The starting design is an antibody Fv that lies across a largely helical face of the nucleoid-associated protein HOB30_02190 from Candidatus Falkowbacteria. Structures and binding changes described here all come from calculation, not experiment. Residues are numbered sequentially along each chain, without an antibody numbering scheme.

Target: MFDKLKMMNQARELQKKMKDIVIDVESNGLKIQINGKQEINSVEIVDETLLDRKESLENSIMNAVNDANSKAQREMAMKMQGEMGGLF

Starting design: VH: DVKLVESGGGLVKLGGSLKLSCAASGFDFDEYSMSWVRQTPEKRLELVAVIIQLIEWIYYPDTVKGRFTISRDNAQNTLYLQMSSLKSEDTALYYCARVLEFGTLALAYWGQGTTLTVSS VL: DVVMTQTPLSLPVSLGDQASISCRSSQSLVNSNGITKLHWYLQKPGQSPKLLIYKVSNRASGVPDRFSGSGSGTDFTLKISRVEAEDLGVYFCSQDLAILITFGGGTKLEIK

Here is the predicted structure of the unmutated complex.
């Protein structure tokens, strides 16, 4: 009861920090900025040759988004261990 | 009493797709983190996905990342696993599990599992 | 990934014997708050796994006191003081440090 309320408050504070943690990923000719909540803030096409090839662009977007999500996942797991002290 | 019932397993060809469901009862479903764990034919246990409720955060190991999607419907007390691009190494018994508590990912309750077989 | 290594792979016992199962992790399981993130499960024949012990030494609900866990850092032990027929099956250790849950390969407790 008391410990549950404390844990809920700590989780709420972690959620706020997660949005502020920004991870930049360059993958498959794209630059993606993703936050610790796994929300994509921006996407930039840096390999402009992709603009001439629809299927290549679609594949590059898919792969780059998955790469960004994976990197954000790993970095947030490490931060949750360190920054939330005992929550994970 | 906590009860978890998996369904949706079956025989699927390489590269195919399948969606597993887990019906939950006996607890306040929306308050708990949930997980999918699989047991291979060699009897090894492997995490497939976990969804951490209070921070709404999802984790996938690299073996399934990009191919599998965990989701939940709190109104229906149901956990899902959407699987695609299936490989022979995905053949396993898939368990739905409830996490013990927010900060301890011990798996306190397990269903009976549903079998996925991936064939060529 | 944290690798969990269990020994022995198979442990033949007589009913009433003490049994001891070892689990070793590839890195310390102590988190930044001093909590050790090591758990034990039992999978009886034909059943799903069941949580036995969490955070090294805490028995899950309904687990008899003949089960005890100990250890620190990277070396952990599950002990059964007097094996009963209902204790037979495969024991798994597991860790949840940094959220990626990994399991040991299992130890089969069986009648010799």
């Amino acid at each position: 009861m008391f410990d549950k309320l404390k844990m809920m408050n700590q989780a709420r504070e972690l959620q706020k920090k997660m949005k502020d943690i920004v991870i930049d990923v360059e993958s498959n000719g794209l630059k993606i900025q993703i936050n610790g909540k796994q929300e994509i803030n921006s996407v930039e096409i840096v390999d402009e040759t992709l603009l001439d090839r629809k299927e290549s662009l679609e594949n590059s977007i898919m792969n780059a988004v998955n790469d960004a999500n994976s990197k954000a996942q790993r970095e947030m797991a490490m931060k949750m261990q360190g920054e939330m002290g005992g929550l994970f | 009493d906590v009860k978890l019932v998996e369904s949706g397993g079956g025989l699927v060809k390489l590269g195919g797709s399948l969606k597993l469901s887990c019906a939950a009862s006996g607890f306040d479903f929306d308050e708990y983190s949930m997980s999918w764990v699989r047991q291979t034919p060699e009897k090894r246990l492997e995490l497939v996905a976990v969804i951490i409720q209070l921070i709404e955060w999802i984790y996938y190991p690299d073996t399934v990342k990009g191919r599998f999607t965990i989701s939940r419907d709190n109104a229906q007390n149901t956990l899902y696993l959407q699987m695609s691009s299936l490989k022979s190494e995905d053949t396993a018994l898939y368990y739905c599990a409830r996490v013990l508590e927010f900060g301890t990912l011990a798996l306190a309750y397990w269903g009976q599992g549903t079998t996925l077989t991936v064939s060529s | 990934d944290v690798v969990m290594t269990q020994t022995p792979l198979s442990l033949p016992v007589s009913l009433g014997d003490q049994a001891s199962i070892s689990c070793r992790s590839s890195q310390s399981l102590v988190n930044s708050n001093g909590i050790t993130k090591l758990h034990w499960y039992l999978q009886k024949p034909g059943q799903s796994p069941k949580l036995l012990i969490y955070k090294v030494s805490n028995r899950a609900s309904g687990v008899p006191d003949r089960f005890s866990g100990s250890g620190s850092g990277t070396d952990f032990t599950l002990k059964i003081s007097r094996v009963e027929a209902e204790d037979l099956g495969v024991y798994f250790c597991s860790q949840d440090l940094a959220i990626l849950i990994t399991f040991g390969g299992g130890t089969k407790l069986e009648i010799k």

The heavy-chain CDR-H2 loop sets Ile55 and Trp57 against a hydrophobic patch that includes target Leu14, Met18, Met76 and Met80. The target's last residue, Phe88, is surrounded by heavy-chain Ile52, Ile55 and Phe102 and light-chain Ile99. CDR-L1 hydrogen-bonds to the backbone of the target's tail, while heavy-chain Glu31 and Asp62 form salt bridges with target Lys4 and Arg74. Each mutant is built on the best design so far, the working design, and compared with it.

## Light-chain S32I

Ser32 in CDR-L1 hydrogen-bonds to the backbone of target Gln81, and S32I replaces it with a branched hydrocarbon. Computed binding stays about level, so the serine remains. The isoleucine loses the hydrogen bond and only grazes target Gly82, Gly85 and Gly86, suggesting that neither contact counts for much in this setting.

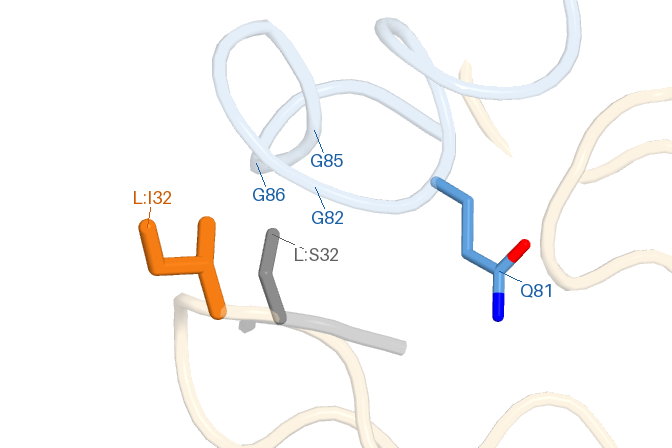
Light-chain S32I beside target Gln81, Gly82, Gly85 and Gly86, with the old side chain gray, the new one orange and the target blue. The close-ups each come from a single predicted structure, whose polar contacts are dashed; the description keeps to bonds found in a majority of the models.

## Light-chain A98N and I99W

In CDR-L3, Ala98 just reaches target Ala77 and Gln81, while Ile99 rests against Ala77, Met80 and Phe88. With A98N and I99W, predicted affinity falls, and the pair is dropped. No reliable binding pose emerges. Tryptophan may be too large for the space isoleucine fills, though the asparagine could also contribute.

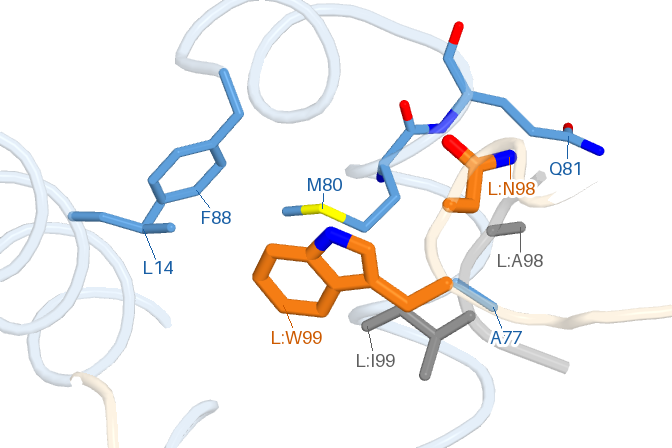
Light-chain A98N and I99W near target Ala77, Met80, Gln81 and Phe88.

## Heavy-chain L54Y and I58G

This mutant changes two CDR-H2 residues. Leu54 contacts target Met8 and Ala11, with a backbone hydrogen bond to Gln15, and Ile58 brushes target Gln38 and Gln73. The calculation strongly disfavors the pair, which is set aside. The antibody cannot be placed with confidence. Tyrosine might crowd the target helix, or glycine might loosen the loop.

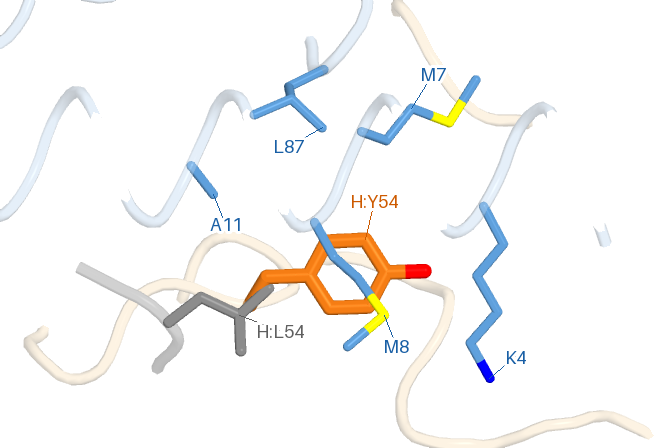
Heavy-chain L54Y with target Met7, Met8, Ala11 and Leu87.

## Heavy-chain E56L and light-chain L97F

Heavy-chain Glu56 lightly touches target Gln15 and Lys37, and light-chain Leu97 leans on target Gln81. Changing them to leucine and phenylalanine leaves the modelled interaction essentially unchanged, and neither is kept. Leu56 finds no lasting contact, and Phe97 meets the same glutamine as before. The larger ring apparently has no additional surface to use.

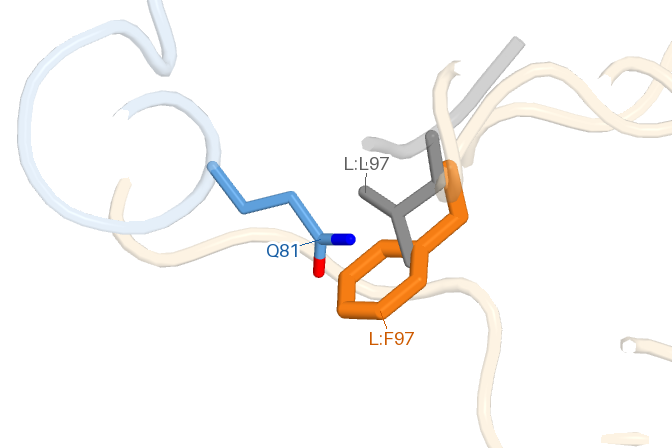
Light-chain L97F next to target Gln81.

## Heavy-chain I55R and W57R

Ile55 covers target Ala11, Leu14, Gln15, Met18, Met80 and Phe88. Trp57 lies against target Met18, Gln38, Gln73, Met76, Ala77 and Met80 and hydrogen-bonds to the Gly36 backbone. With arginine at both positions, computed binding goes down sharply, and the mutant is discarded. Its pose is uncertain. The likely problem is the cost of burying positive charges on a greasy surface, with target Lys37 close by.

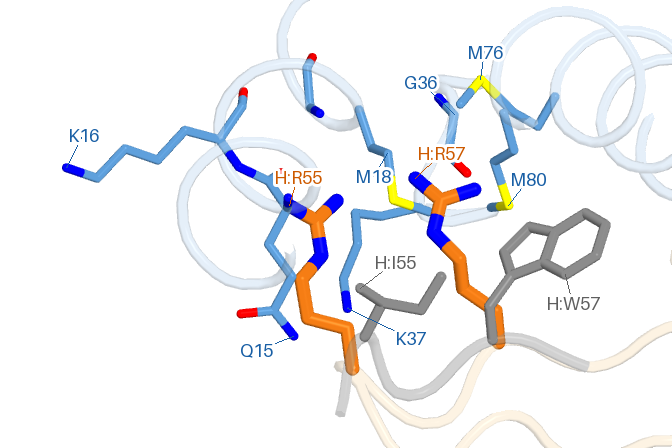
Heavy-chain I55R and W57R, overlaid on the earlier design's pose, near target Gln15, Met18, Lys37, Met76 and Met80.

## Heavy-chain Y59L and F102P

Two aromatic residues get smaller. Tyr59 in CDR-H2 sits against target Gln73, and Phe102 in CDR-H3 against target Met7, Ala11, Leu87 and Phe88. The mutant is predicted to bind better and becomes the working design.

Leu59 keeps the Gln73 contact, while Pro102 only skims Met7 and Phe88. Heavy-chain Leu54 now reaches target Leu87, and new hydrogen bonds join heavy-chain Lys65 to target Gln73 and light-chain Gln27 to target Gln81. Heavy-chain Trp57 loses Gln73. Shedding bulk may let the partners settle together differently, but neither substitution can be credited alone.

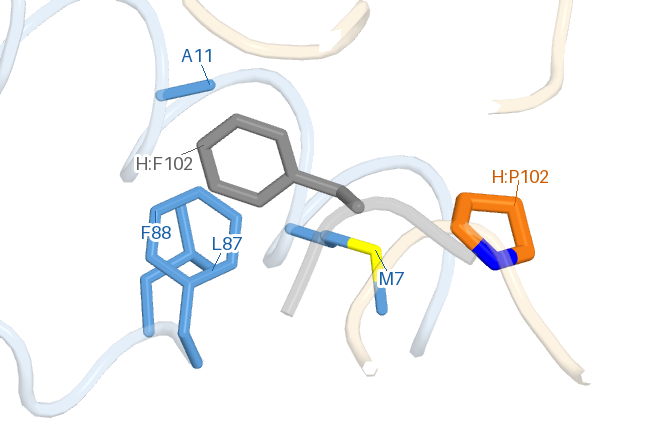
Heavy-chain F102P among target Met7, Ala11, Leu87 and Phe88.

## Heavy-chain I52R and E56G

Ile52 contacts target Phe88, and the backbone of Glu56 now hydrogen-bonds to target Lys37. Combining I52R with E56G makes the modelled interaction much weaker, so both are left behind. There is no dependable pose to inspect. Arginine is probably a poor replacement in the nonpolar lining around Phe88, and glycine could make the loop too flexible.

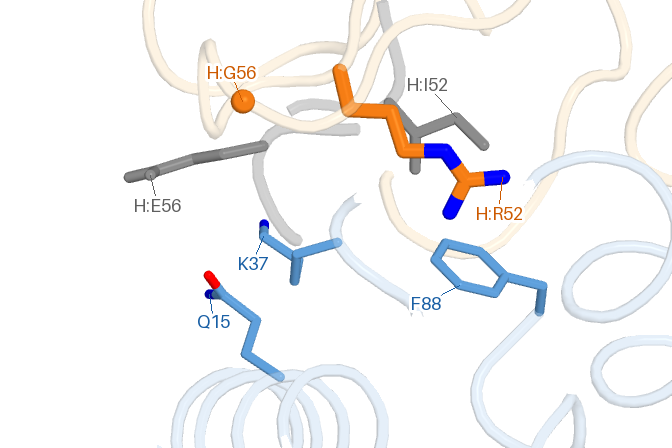
Heavy-chain I52R and E56G, overlaid on the earlier design's pose, with target Gln15, Lys37 and Phe88.

## Heavy-chain L54I

Leu54 now nestles against target Met7 and Leu87, its backbone bonded to Gln15. L54I moves the side chain's branch one carbon closer to the backbone. Predicted affinity falls steeply, and leucine stays. With no trustworthy pose, contacts cannot explain the drop. Since the two residues are alike in size and hydrophobicity, shape or backbone preference probably matters here, which would also fit the earlier tyrosine mutant.

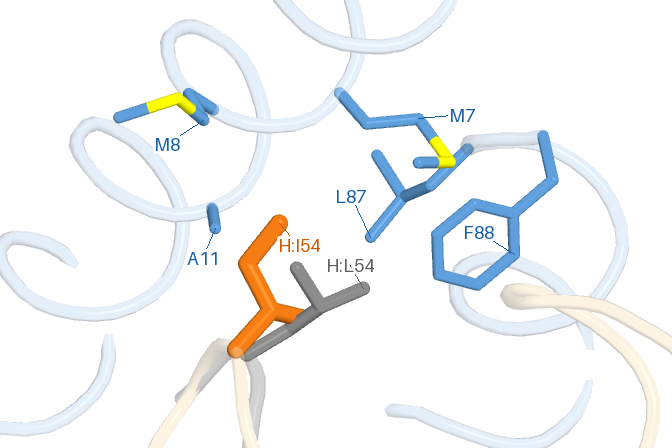
Heavy-chain L54I beside target Met7, Met8, Ala11, Leu87 and Phe88.

## Heavy-chain E56Y and light-chain N31Y

Tyrosines replace heavy-chain Glu56, with its backbone bond to target Lys37, and light-chain Asn31, which hydrogen-bonds to the backbone of target Phe88. This mutant is predicted to bind worse and is not adopted.

Tyr31 bonds to the target Met80 backbone and spreads over Met80, Gln81, Gly85, Gly86 and Phe88, while Tyr56 makes only glancing contact with Gln15 and Lys37. The added surface may not repay the loss of the two original hydrogen bonds.

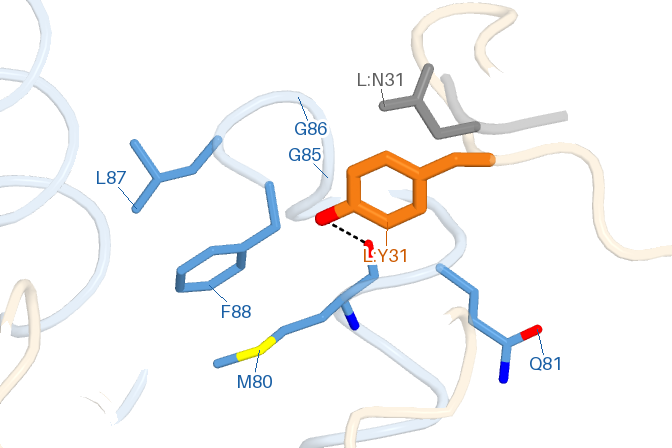
Light-chain N31Y against target Met80, Gln81, Gly85, Gly86 and Phe88.

## Heavy-chain P102D

Pro102 makes slight contact with target Met7 and Phe88, and P102D puts a negative charge there. The calculation shows no real preference, so proline is retained. Asp102 lies against Met7 without forming a salt bridge to nearby target Lys4. That such different residues fare alike suggests this position carries little of the interface.

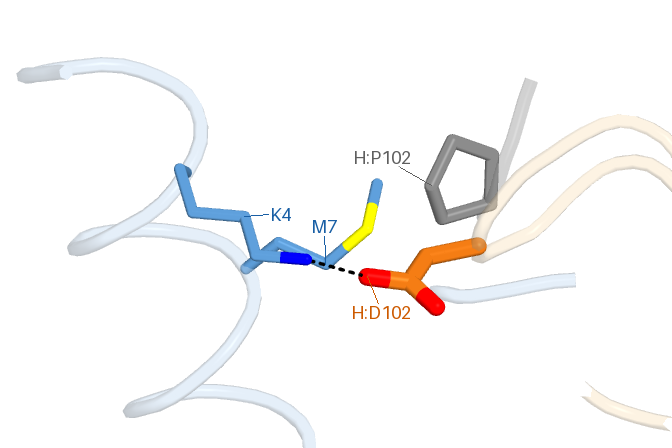
Heavy-chain P102D near target Lys4 and Met7.

## Light-chain L97G

Leu97 still rests on target Gln81, and L97G removes its side chain entirely. Computed binding goes up, and the glycine joins the working design.

Gly97 hardly touches Gln81, but heavy-chain Trp57, Pro102 and Asp62 gain contacts with target Phe88, Met7 and Ser70, respectively, the last a hydrogen bond. Light-chain Gln27 and Asn33 lose their contacts with target Gln81 and Gly86. Since phenylalanine brought no evident gain here, the benefit plausibly comes from extra room or backbone freedom in CDR-L3.

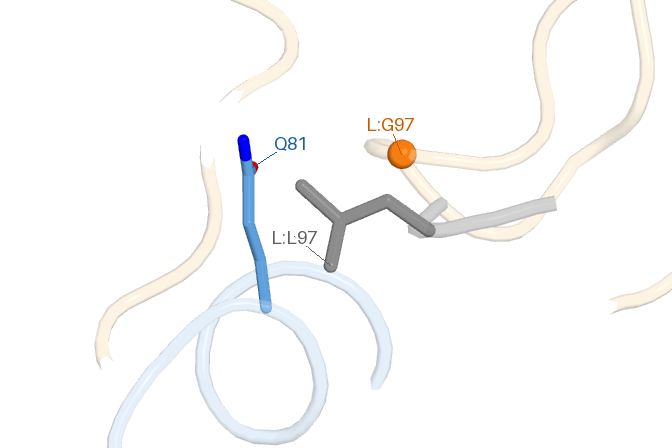
Light-chain L97G beside target Gln81.

## Heavy-chain I55Y and light-chain I99F

Both isoleucines become aromatic. Heavy-chain Ile55 fits against target Ala11, Leu14, Gln15, Met18 and Phe88, and light-chain Ile99 against target Ala77, Met80 and Phe88. The pair is heavily disfavored by the calculation and goes no further. Its placement on the target is unresolved. Rings may overfill one or both sites, in keeping with the earlier mutants that put longer or bulkier residues there.

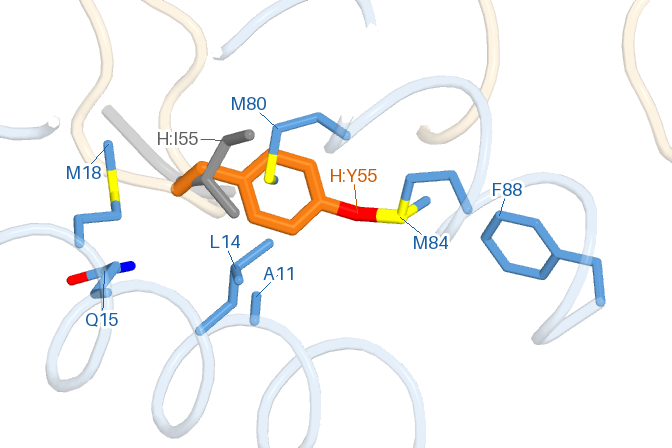
Heavy-chain I55Y with target Ala11, Leu14, Gln15, Met18, Met80 and Phe88.

## Light-chain N31I

In the current working design, Asn31 lies against target Gln81. Swapping it for isoleucine barely moves predicted affinity, and asparagine stays. Ile31 makes the same contact, so a modest side chain, polar or not, seems sufficient in this arrangement.

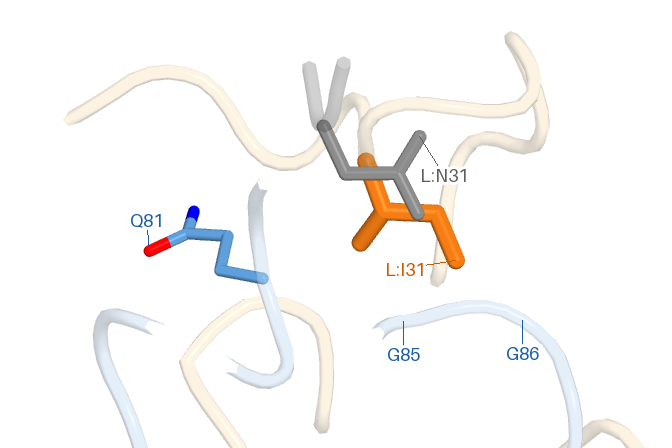
Light-chain N31I near target Gln81, Gly85 and Gly86.

## Heavy-chain T104F and light-chain K37F

Heavy-chain Thr104 grazes target Phe88, and light-chain Lys37 hydrogen-bonds to that residue's backbone. With phenylalanine at both positions, the modelled interaction gets weaker, and the working design is unchanged.

Neither ring holds a contact with the target. Heavy-chain Pro102 also lets go of target Met7, and light-chain Ser28 and Asn31 of target Gln81. Losing the lysine is a plausible cause, since its amine suits the oxygens at the end of the target chain, though T104F may share the blame.

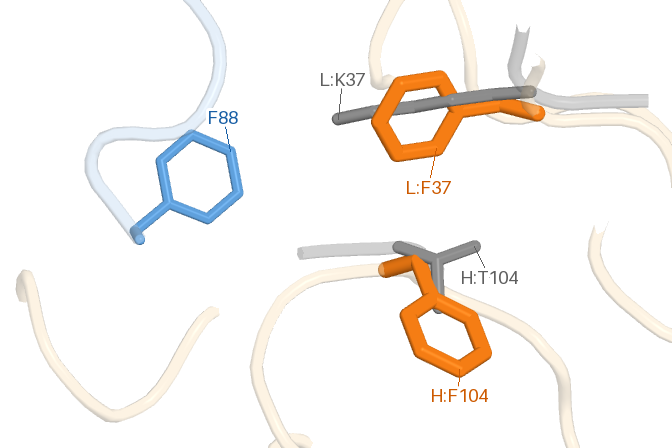
Light-chain K37F and heavy-chain T104F around target Phe88.

## Heavy-chain T104N and light-chain S32I

Heavy-chain Thr104, at the fringe of target Phe88, becomes asparagine. Light-chain Ser32, which now hydrogen-bonds to the backbones of target Gln81 and Gly82 and sits against Gly82, becomes isoleucine. Predicted affinity rises, and both are kept.

Asn104 has no consistent target contact, but its neighbor Leu105 now meets Phe88. Ile32 preserves the backbone bond to Gln81 and covers Gly82 and Gly85. Light-chain Gln27 regains its bond to Gln81, while light-chain Asn31 loses Gln81 and heavy-chain Trp57 loses Phe88. S32I alone made little difference in the starting design, so the gain could reflect T104N, the changed surroundings of Ile32, or both.

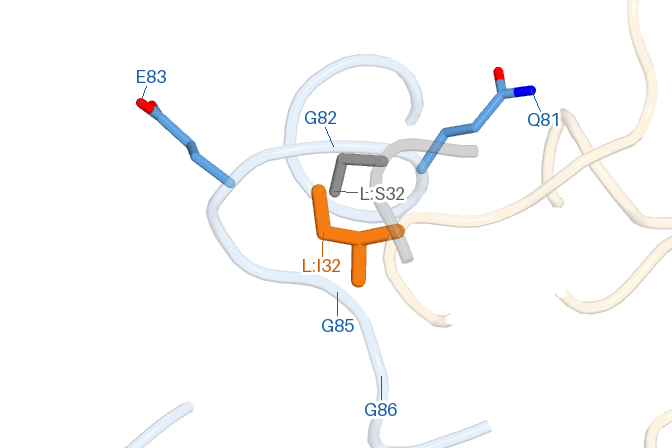
Light-chain S32I along target Gln81, Gly82, Glu83, Gly85 and Gly86.

## What the predictions favor

The best design carries heavy-chain Y59L, F102P and T104N with light-chain S32I and L97G. It is predicted to bind far better than the start, with a confidently modelled interface.

Final design: VH: DVKLVESGGGLVKLGGSLKLSCAASGFDFDEYSMSWVRQTPEKRLELVAVIIQLIEWILYPDTVKGRFTISRDNAQNTLYLQMSSLKSEDTALYYCARVLEPGNLALAYWGQGTTLTVSS VL: DVVMTQTPLSLPVSLGDQASISCRSSQSLVNINGITKLHWYLQKPGQSPKLLIYKVSNRASGVPDRFSGSGSGTDFTLKISRVEAEDLGVYFCSQDGAILITFGGGTKLEIK

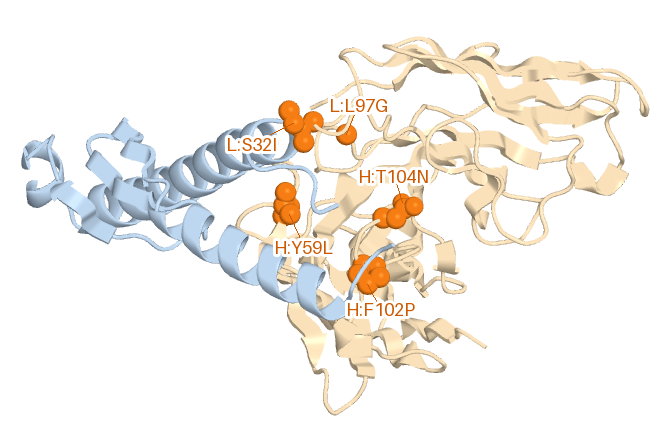
The whole final complex, with the target pale blue, the antibody pale orange and side chains that differ from the start as orange spheres.

The predictions favor a closely fitted hydrophobic center. Heavy-chain Ile55 and Trp57 cover the patch from target Leu14 and Met18 to Met76 and Met80, and heavy-chain Leu54 meets target Met7 and Leu87. Heavy-chain Ile52, Ile55 and Leu105 and light-chain Ile99 surround target Phe88. Much of the evidence comes from paired substitutions, but it argues against adding charge or larger rings to this center. At heavy-chain position 54, even isoleucine is disfavored.

Around that center, the favored design keeps polar partners: heavy-chain Glu31 for target Lys4, heavy-chain Asp62 and Lys65 for the target helix from Asn69 to Arg74, light-chain Lys37 for the Phe88 backbone, and CDR-L1 hydrogen bonds to target Gln81. At the edges, the calculation leans toward less bulk, with glycine at light-chain 97 and the pairing of leucine at heavy-chain 59 with proline at 102. Avoid adding aromatic residues there merely to cover more surface, especially at the cost of an existing hydrogen bond.